# Swapping side chains on a nanobody against a cytidylyltransferase domain-containing protein

The target, a cytidylyltransferase domain-containing protein from Paenibacillaceae: MKVIVIIQARMGSTRLPGKIMLPLGSTVVLDYVVSRSKQIGGVTDVIIATSTSDKDTPIWEWCKKNQVSCFRGSEEDVLSRFYDCATAYQPDYFIRVTSDCPFLDYQMMNQIMKQVEEQPVDFVFVNGALPRGLEAEIASFSALETMNRVAREAKYREHVTYYAYEHKHQFQTTSFQAPISLCHPEIRITLDTEDDYLLCHAVAQHFNGDLLVPSQSIVDYLLEHPELAQINSHVKQKDI

The starting binder, a nanobody of 112 residues: EVQLVESGGGLVQAGGSLRLSCVASGIDISGSILAWYRQPPGNERDWVATITRRGILYADSVKGRFTVSRDNAKNTLYLQMNSLEPEDTATYYCWDLENNIWGQGTLVTVSS

Predicted starting complex, target first:
């Protein structure tokens, strides 16, 4: 089973332009995302998928400097960017990672990977009310190909897996039960706003810039320090 | 069109103080996220501090010794460096997040 990780990354952001290049620990936000993606067992390639826009050239330059594979595709059609990127690698599965999740849970993805190896499906949906910012998504390459061909509306082109969420019957699907110890939906550890960044920074400093700190440890830390968790508790997740 | 120009670097003895300036043009720093970085001789750039609208964040190595401020009327970002150590020797750069623009840098040399 050949599995790749595709990290979508843009310099553009409505609420925090350039956020993926912000300092975090001893490095930048994007490096947390890449380093944690590389810890997903059985993955053959980790690729940053960015646009061909000049605004995104800093991402391409960062990738060159740090010896990270980089694919440049459509700015607006993120679904085609993923499809074109994945086509170059011919995987059985891809894992979608967004660059606003510096603390993504690679250990949970390892468990999901084992489940897919035992029972191949097109999508695995995570059951449980998780903190925002821990999840990556696995999907079959054949499902990506189907979505790229049939999903024509702008919302499906922008949000890579959204077509599958609305049309589950067109795909083979199963679910994965999130560990109850992670199910604290009041916690937000994603990066969209300045308040999110202040929290991410506090977490990174507490763990001495450890790029690979277990997400469970971060959740436990924030549960013990509700004053930190409250820094961004008012922030609403943007709708599709 | 966006430009950042650092100044104020120089030679200072260990234990001394120095204030760096970063004058911006083409952006309004009052609402910007800006940072100071430094590049020690022969090394990579290291993050020093970030100023946001909500607060100021410092690297552990400079916390308590360095202070960032901005003067919106002069469109200028400052780095006040106190209790300087030879390890603080570097070229200091200011950086604007939104435009990904760096200044030319100003050299600080701390002698023992």
């Amino acid at each position: 089973m050949k599995v790749i990780v595709i990290i979508q990354a843009r310099m553009g952001s409505t609420r925090l332009p350039g956020k993926i290049m912000l300092p975090l620990g001893s490095t930048v936000v994007l490096d947390y995302v890449v380093s944690r993606s590389k810890q997903i067992g059985g993955v053959t390639d980790v690729i940053i998928a960015t646009s061909t826009s000049d605004k995104d050239t800093p991402i391409w330059e960062w990738c060159k400097k740090n010896q990270v594979s980089c694919f440049r595709g459509s700015e607006e059609d993120v679904l085609s960017r993923f499809y074109d990127c994945a086509t170059a690698y011919q995987p059985d599965y891809f894992i979608r990672v967004t660059s606003d999740c510096p603390f993504l849970d690679y250990q949970m993805m390892n468990q999901i990977m084992k489940q897919v190896e035992e029972q191949p499906v097109d999508f695995v949906f995570v059951n449980g009310a998780l903190p925002r910012g821990l999840e990556a998504e696995i999907a079959s390459f054949s499902a990506l190909e189907t979505m790229n061909r049939v999903a024509r509306e702008a919302k499906y082109r922008e949000h890579v897996t959204y077509y599958a969420y609305e049309h589950k019957h067109q795909f083979q699907t199963t679910s994965f039960q999130a560990p109850i110890s992670l199910c604290h939906p009041e916690i937000r550890i994603t990066l969209d706003t300045e308040d999110d960044y202040l929290l991410c920074h506090a977490v990174a400093q507490h763990f001495n810039g450890d790029l690979l700190v277990p997400s469970q440890s971060i959740v436990d830390y924030l549960l013990e320090h509700p004053e930190l968790a409250q820094i961004n508790s008012h922030v609403k997740q943007k709708d599709i | 069109e966006v430009q950042l120009v650092e100044s104020g670097g120089g030679l200072v003895q260990a234990g001394g103080s120095l204030r760096l300036s970063c004058v911006a043009s083409g952006i309004d720093i009052s609402g910007s996220i800006l940072a100071w970085y430094r590049q020690p001789p022969g090394n990579e750039r290291d993050w020093v501090a970030t100023i946001t609208r909500r607060g100021i964040l410092y690297a552990d190595s400079v916390k308590g010794r360095f202070t960032v401020s901005r003067d919106n009327a002069k469109n200028t970002l400052y780095l006040q460096m106190n209790s300087l150590e030879p390890e603080d020797t570097a070229t200091y750069y200011c950086w604007d997040l939104e435009n990904n623009i760096w200044g030319q840098g100003t050299l600080v040399t701390v002698s023992s």

Let's begin with the site. On the target, it took in the loop residues L16, P17 and G18, the nearby M21, L22 and P23, and a helical stretch presenting E194, D195, Y197, L198, H201 and Q205. The binder's CDR3 lay against the first group and reached the target's P58, while CDR2 ran along the helical stretch. CDR1 and the framework also made contact. Residues are numbered sequentially along each chain, without an antibody numbering scheme.

Every structure and binding effect you will meet here was computed, and none was measured. Each mutant was built on the best design so far, which I'll call the reference, and compared with it. Every swap was in the binder.

## L97->S

The L97->S mutant was a keeper, predicted to bind the target better. In CDR3, the leucine had rested against the target's P17, G18 and L22. Serine gave up that packing and hydrogen-bonded to the backbone of P17, while the binder's W95 gained contact with L22. One reading is that a smaller side chain let CDR3 settle more comfortably against the target. This mutant became the reference.

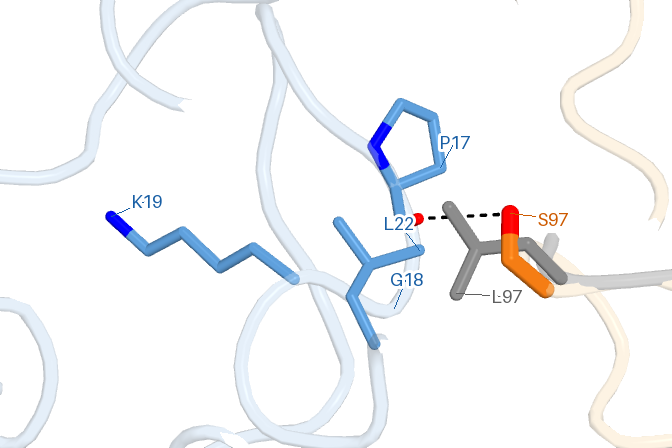
L97->S beside the target's P17, G18, K19 and L22, with the old side chain in gray, the new one in orange and target residues in blue. These views use one predicted model apiece and draw its polar contacts as dashes; the text follows the consensus of the predictions, so the two can differ.

## G31->T

For G31->T, the prediction showed essentially no effect. This CDR1 position had no consistent contact with the target as glycine, and it found none as threonine. The added side chain apparently had nothing to reach, so the reference kept G31.

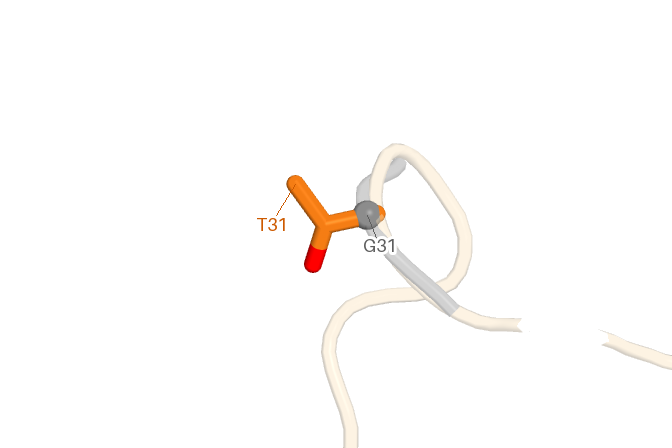
G31->T, with no target residue near enough to be drawn.

## R54->N

The modelled interaction was about the same with R54->N. In CDR2, the arginine had formed a salt bridge with the target's D195, along with packing and a backbone hydrogen bond to E194. Asparagine kept the backbone bond, lost the packing and met D195 with a hydrogen bond. That suggested a neutral polar partner for D195 could stand in for a charged one. R54 stayed.

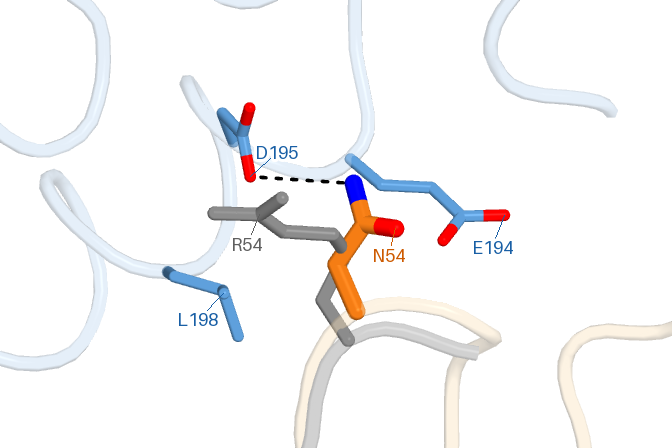
R54->N with the target's E194, D195 and L198.

## W95->F

The W95->F mutant was dropped, with far worse predicted binding. The CDR3 tryptophan had lain against the target's M21 and L22, whereas the smaller phenylalanine only grazed M21.

Notice how far the changes spread. The binder's I33, Y37 and T52 picked up contacts with the target's L22, P23 and Y197, respectively. But the binder's S97 lost its hydrogen bond, and its E44 lost a salt bridge to the target's K65. I would infer that the broad indole ring helped seat the whole binder on this hydrophobic patch.

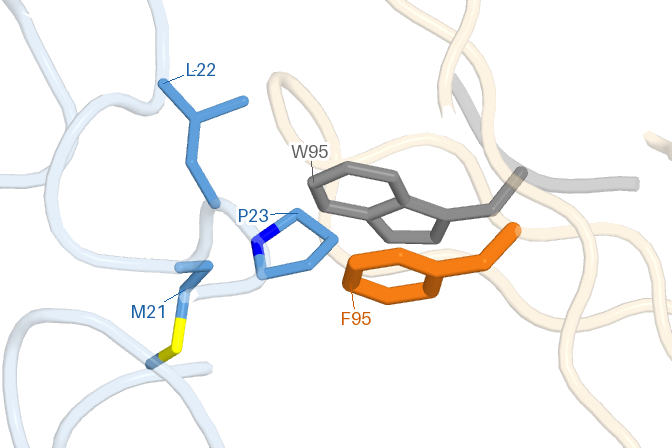
W95->F with the target's M21, L22 and P23.

## S97->Y

S97->Y was strongly unfavorable in the prediction. Serine had bonded to the backbone of the target's P17, but with tyrosine the binder could not be placed reliably, so there were no new contacts to interpret. Since serine had also beaten leucine, a shortage of room seemed a plausible explanation. The reference kept S97.

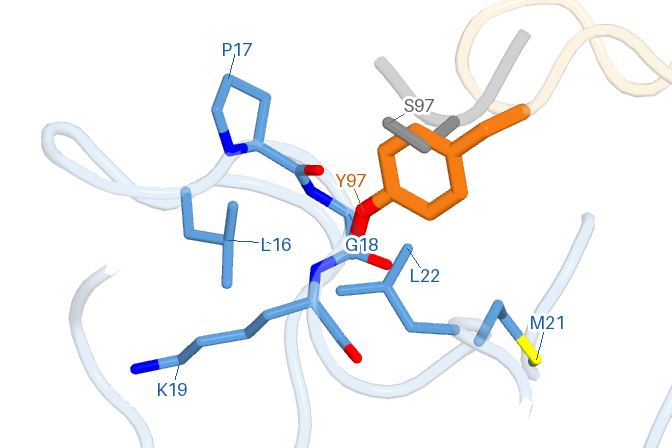
S97->Y with the target's L16, P17, G18, K19, M21 and L22.

## R54->Y

The predicted interaction suffered badly with R54->Y. Tyrosine still leaned on the target's E194 and D195, but both the salt bridge to D195 and the backbone hydrogen bond to E194 were gone. Recall that asparagine had kept polar bonds to both residues and held its ground. This acidic spot seemed to need those bonds, and a ring lying against it was a poor substitute. The swap was discarded.

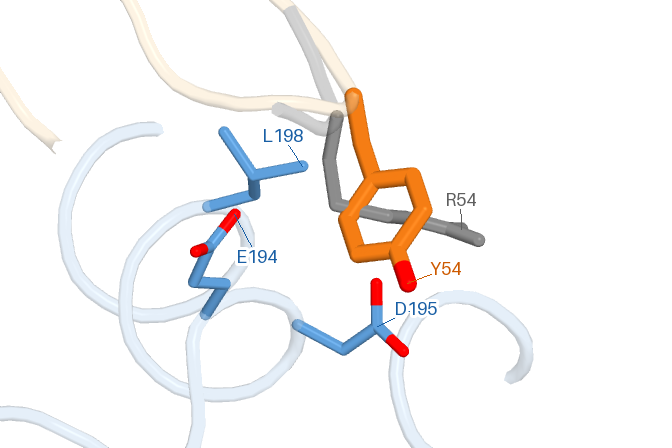
R54->Y with the target's E194, D195 and L198.

## R53->T and R54->K

The mutant combining R53->T and R54->K was kept, as it was predicted to bind better. At CDR2 position 53, threonine replaced arginine's salt bridge to the target's E194 with a hydrogen bond and preserved the packing. At 54, lysine retained the salt bridge to D195 and also packed against it. Both positions kept their backbone bonds to E194.

Perhaps the less bulky pair fitted these acidic residues more neatly. Neither swap was tested alone, so we cannot divide the credit. Both entered the reference.

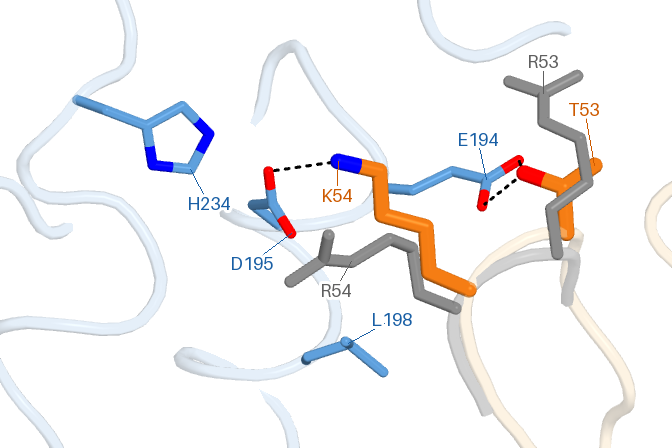
R53->T and R54->K with the target's E194, D195, L198 and H234.

## E98->A

E98->A made no appreciable difference to the prediction. The CDR3 glutamate had packed against the target's P17, and alanine did the same. That contact probably needed only the part of the residue nearest the backbone, with little help from the charge. E98 remained.

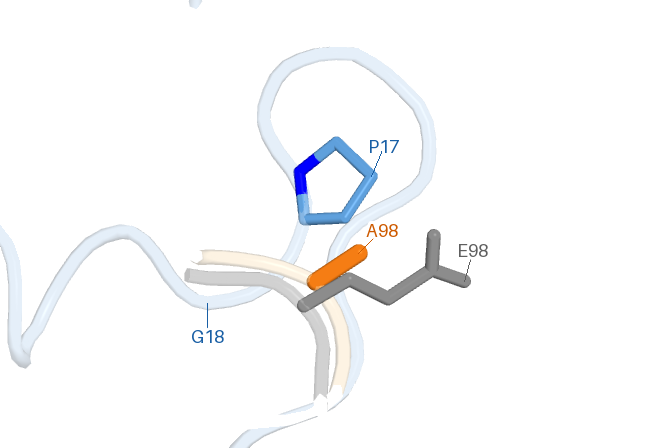
E98->A with the target's P17 and G18.

## L57->T

The modelled interaction suffered with L57->T. This CDR2 leucine had spanned the target's Y197, L198 and H201, and threonine reached only H201. A shorter, more polar side chain presumably left the hydrophobic face of that helix less well covered. The reference kept its leucine.

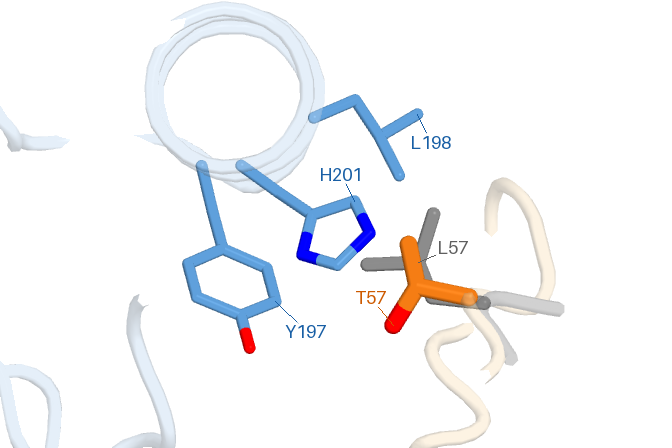
L57->T with the target's Y197, L198 and H201.

## Y58->L and E98->F

The mutant carrying Y58->L and E98->F was set aside, with weaker predicted binding. In CDR2, Y58 was by then only brushing the target's Q205, and leucine did likewise. In CDR3, phenylalanine sat against the target's P17, as glutamate had. These contacts did not explain the loss, and we cannot assign it to either swap.

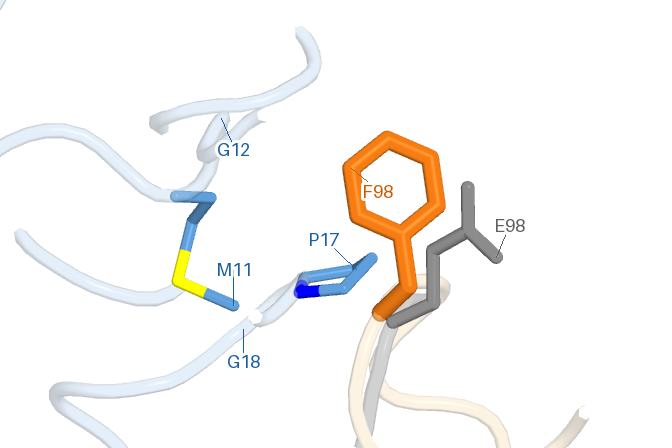
E98->F with the target's M11, G12, P17 and G18.

## I33->H

I33->H came out as very unfavorable for predicted binding. The CDR1 isoleucine had nestled against the target's L16 and E194. Histidine kept those contacts and even added a hydrogen bond to E194, so the contacts alone did not account for the drop. Possibly a rigid polar ring was awkward in a space suited to an aliphatic side chain. An extra hydrogen bond was no guarantee of a better design, and I33 stayed.

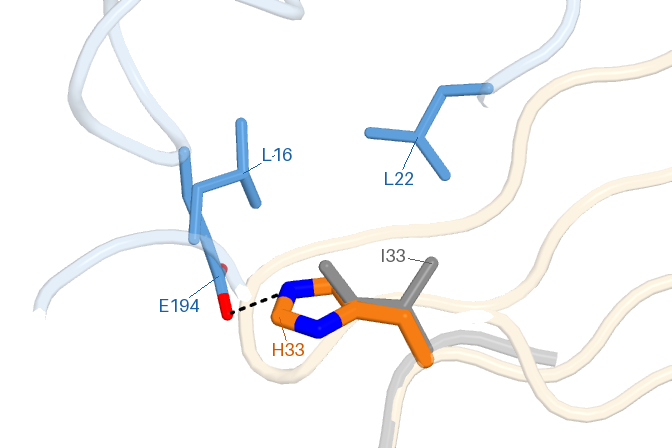
I33->H with the target's L16, L22 and E194.

## I33->V and S97->A

With I33->V and S97->A together, the computed interaction was largely unaffected. Valine made only light contact with the target's L16, L22 and E194, where isoleucine had packed on L16 and E194. Alanine lost serine's bond to P17 and skimmed the target's M11, P17, G18 and L22. Meanwhile the binder's T52 gained packing against E194. Small aliphatic residues seemed tolerable at both positions, at least in combination, but neither swap was carried forward.

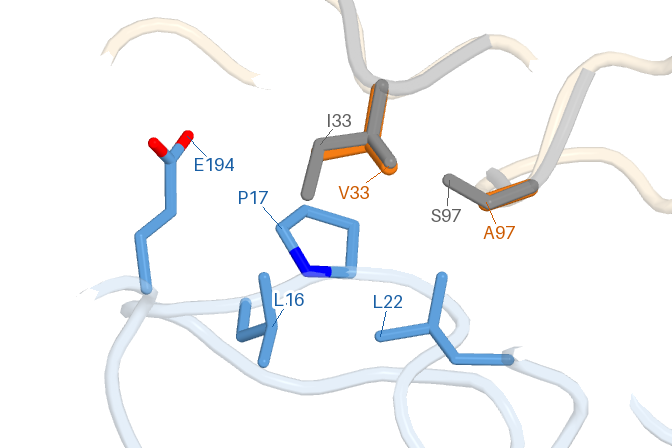
I33->V and S97->A with the target's L16, P17, L22 and E194.

## G55->A

The G55->A mutant earned its place, with better predicted binding. Glycine at this CDR2 position had made no lasting contact, while alanine's methyl group reached the target's L198. It likely extended the hydrophobic cover that the binder's L57 already gave that helix, and it may also have steadied the loop. This became the reference.

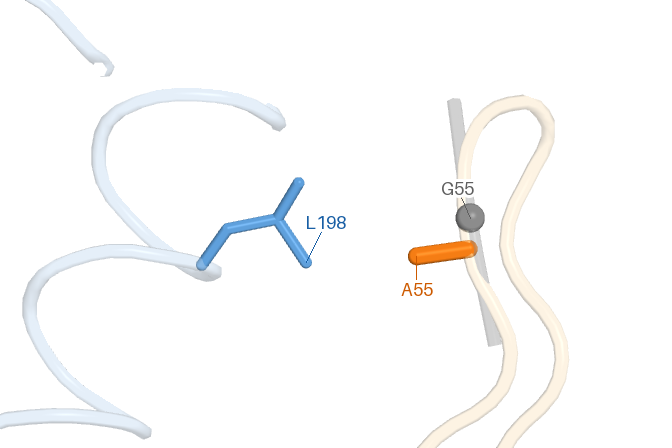
G55->A with the target's L198.

## S97->A

On its own, S97->A had no clear predicted effect. Again the hydrogen bond to the target's P17 backbone gave way to glancing contacts with M11, P17, G18 and L22.

Now put the position 97 results together. Serine beat leucine, tyrosine did far worse than serine, and alanine roughly matched serine without the bond. Small size therefore seemed to matter more than the hydroxyl. S97 was retained.

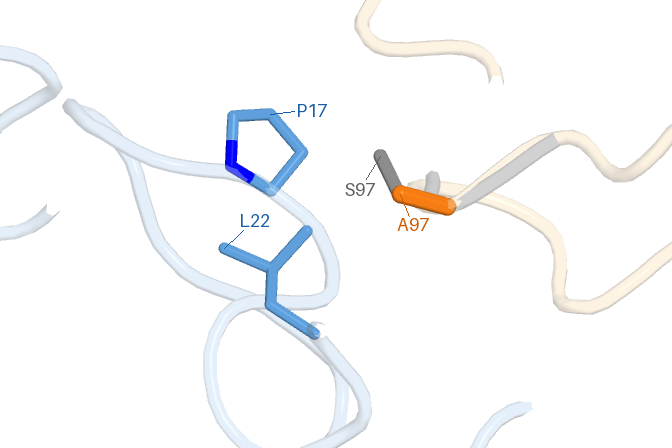
S97->A with the target's P17 and L22.

## T52->L

The predicted interaction held roughly level with T52->L. In CDR2, threonine had hydrogen-bonded to the target's E194 and packed against E194 and Y197. Leucine lost the bond, kept the packing and extended it to L198. The polar loss and hydrophobic gain may have cancelled, and the reference kept T52.

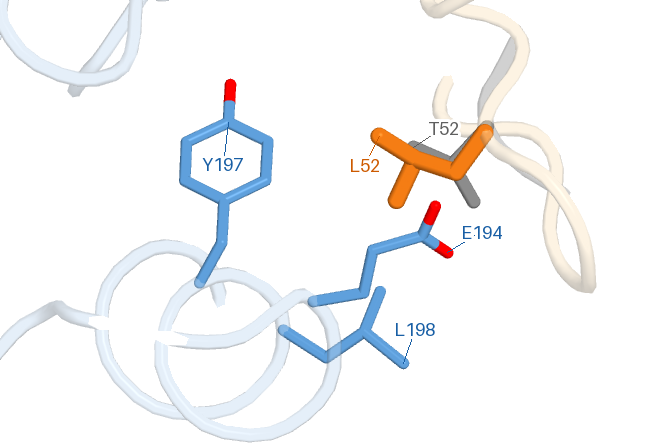
T52->L with the target's E194, Y197 and L198.

## What this target wanted

The best design overall carried L97->S, R53->T, R54->K and G55->A. It was predicted to bind far better than the starting nanobody, and its interface was modelled with confidence.

Its sequence: EVQLVESGGGLVQAGGSLRLSCVASGIDISGSILAWYRQPPGNERDWVATITTKAILYADSVKGRFTVSRDNAKNTLYLQMNSLEPEDTATYYCWDSENNIWGQGTLVTVSS

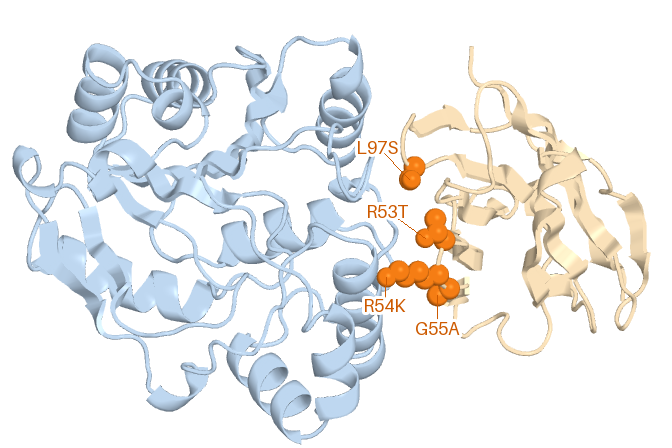
The final complex, with the target in pale blue, the binder in pale orange and the side chains that differ from the start as orange spheres.

So what should you take away? In the binder's CDR3, the predictions favored a large aromatic residue at 95, tryptophan, over the target's M21, L22 and P23. They paired it with a small residue at 97, serine or alanine, beside the target's P17.

In CDR2, they favored polar partners for the target's E194 and D195, with backbone bonds to E194 intact. The binder's T53 and K54 were the best pair tried. Along the target's Y197, L198 and H201, they favored hydrophobic cover from the binder's A55 and L57. In CDR1, an aliphatic residue suited position 33.

The binder's W47, D60 and N100 also contacted the target but were never varied, so their importance was untested. Positions 31, 52 and 98 tolerated the single swaps tried. The predictions argued against shrinking W95 or L57, and against tyrosine at 54 or 97, histidine at 33, and the combination of L58 with F98.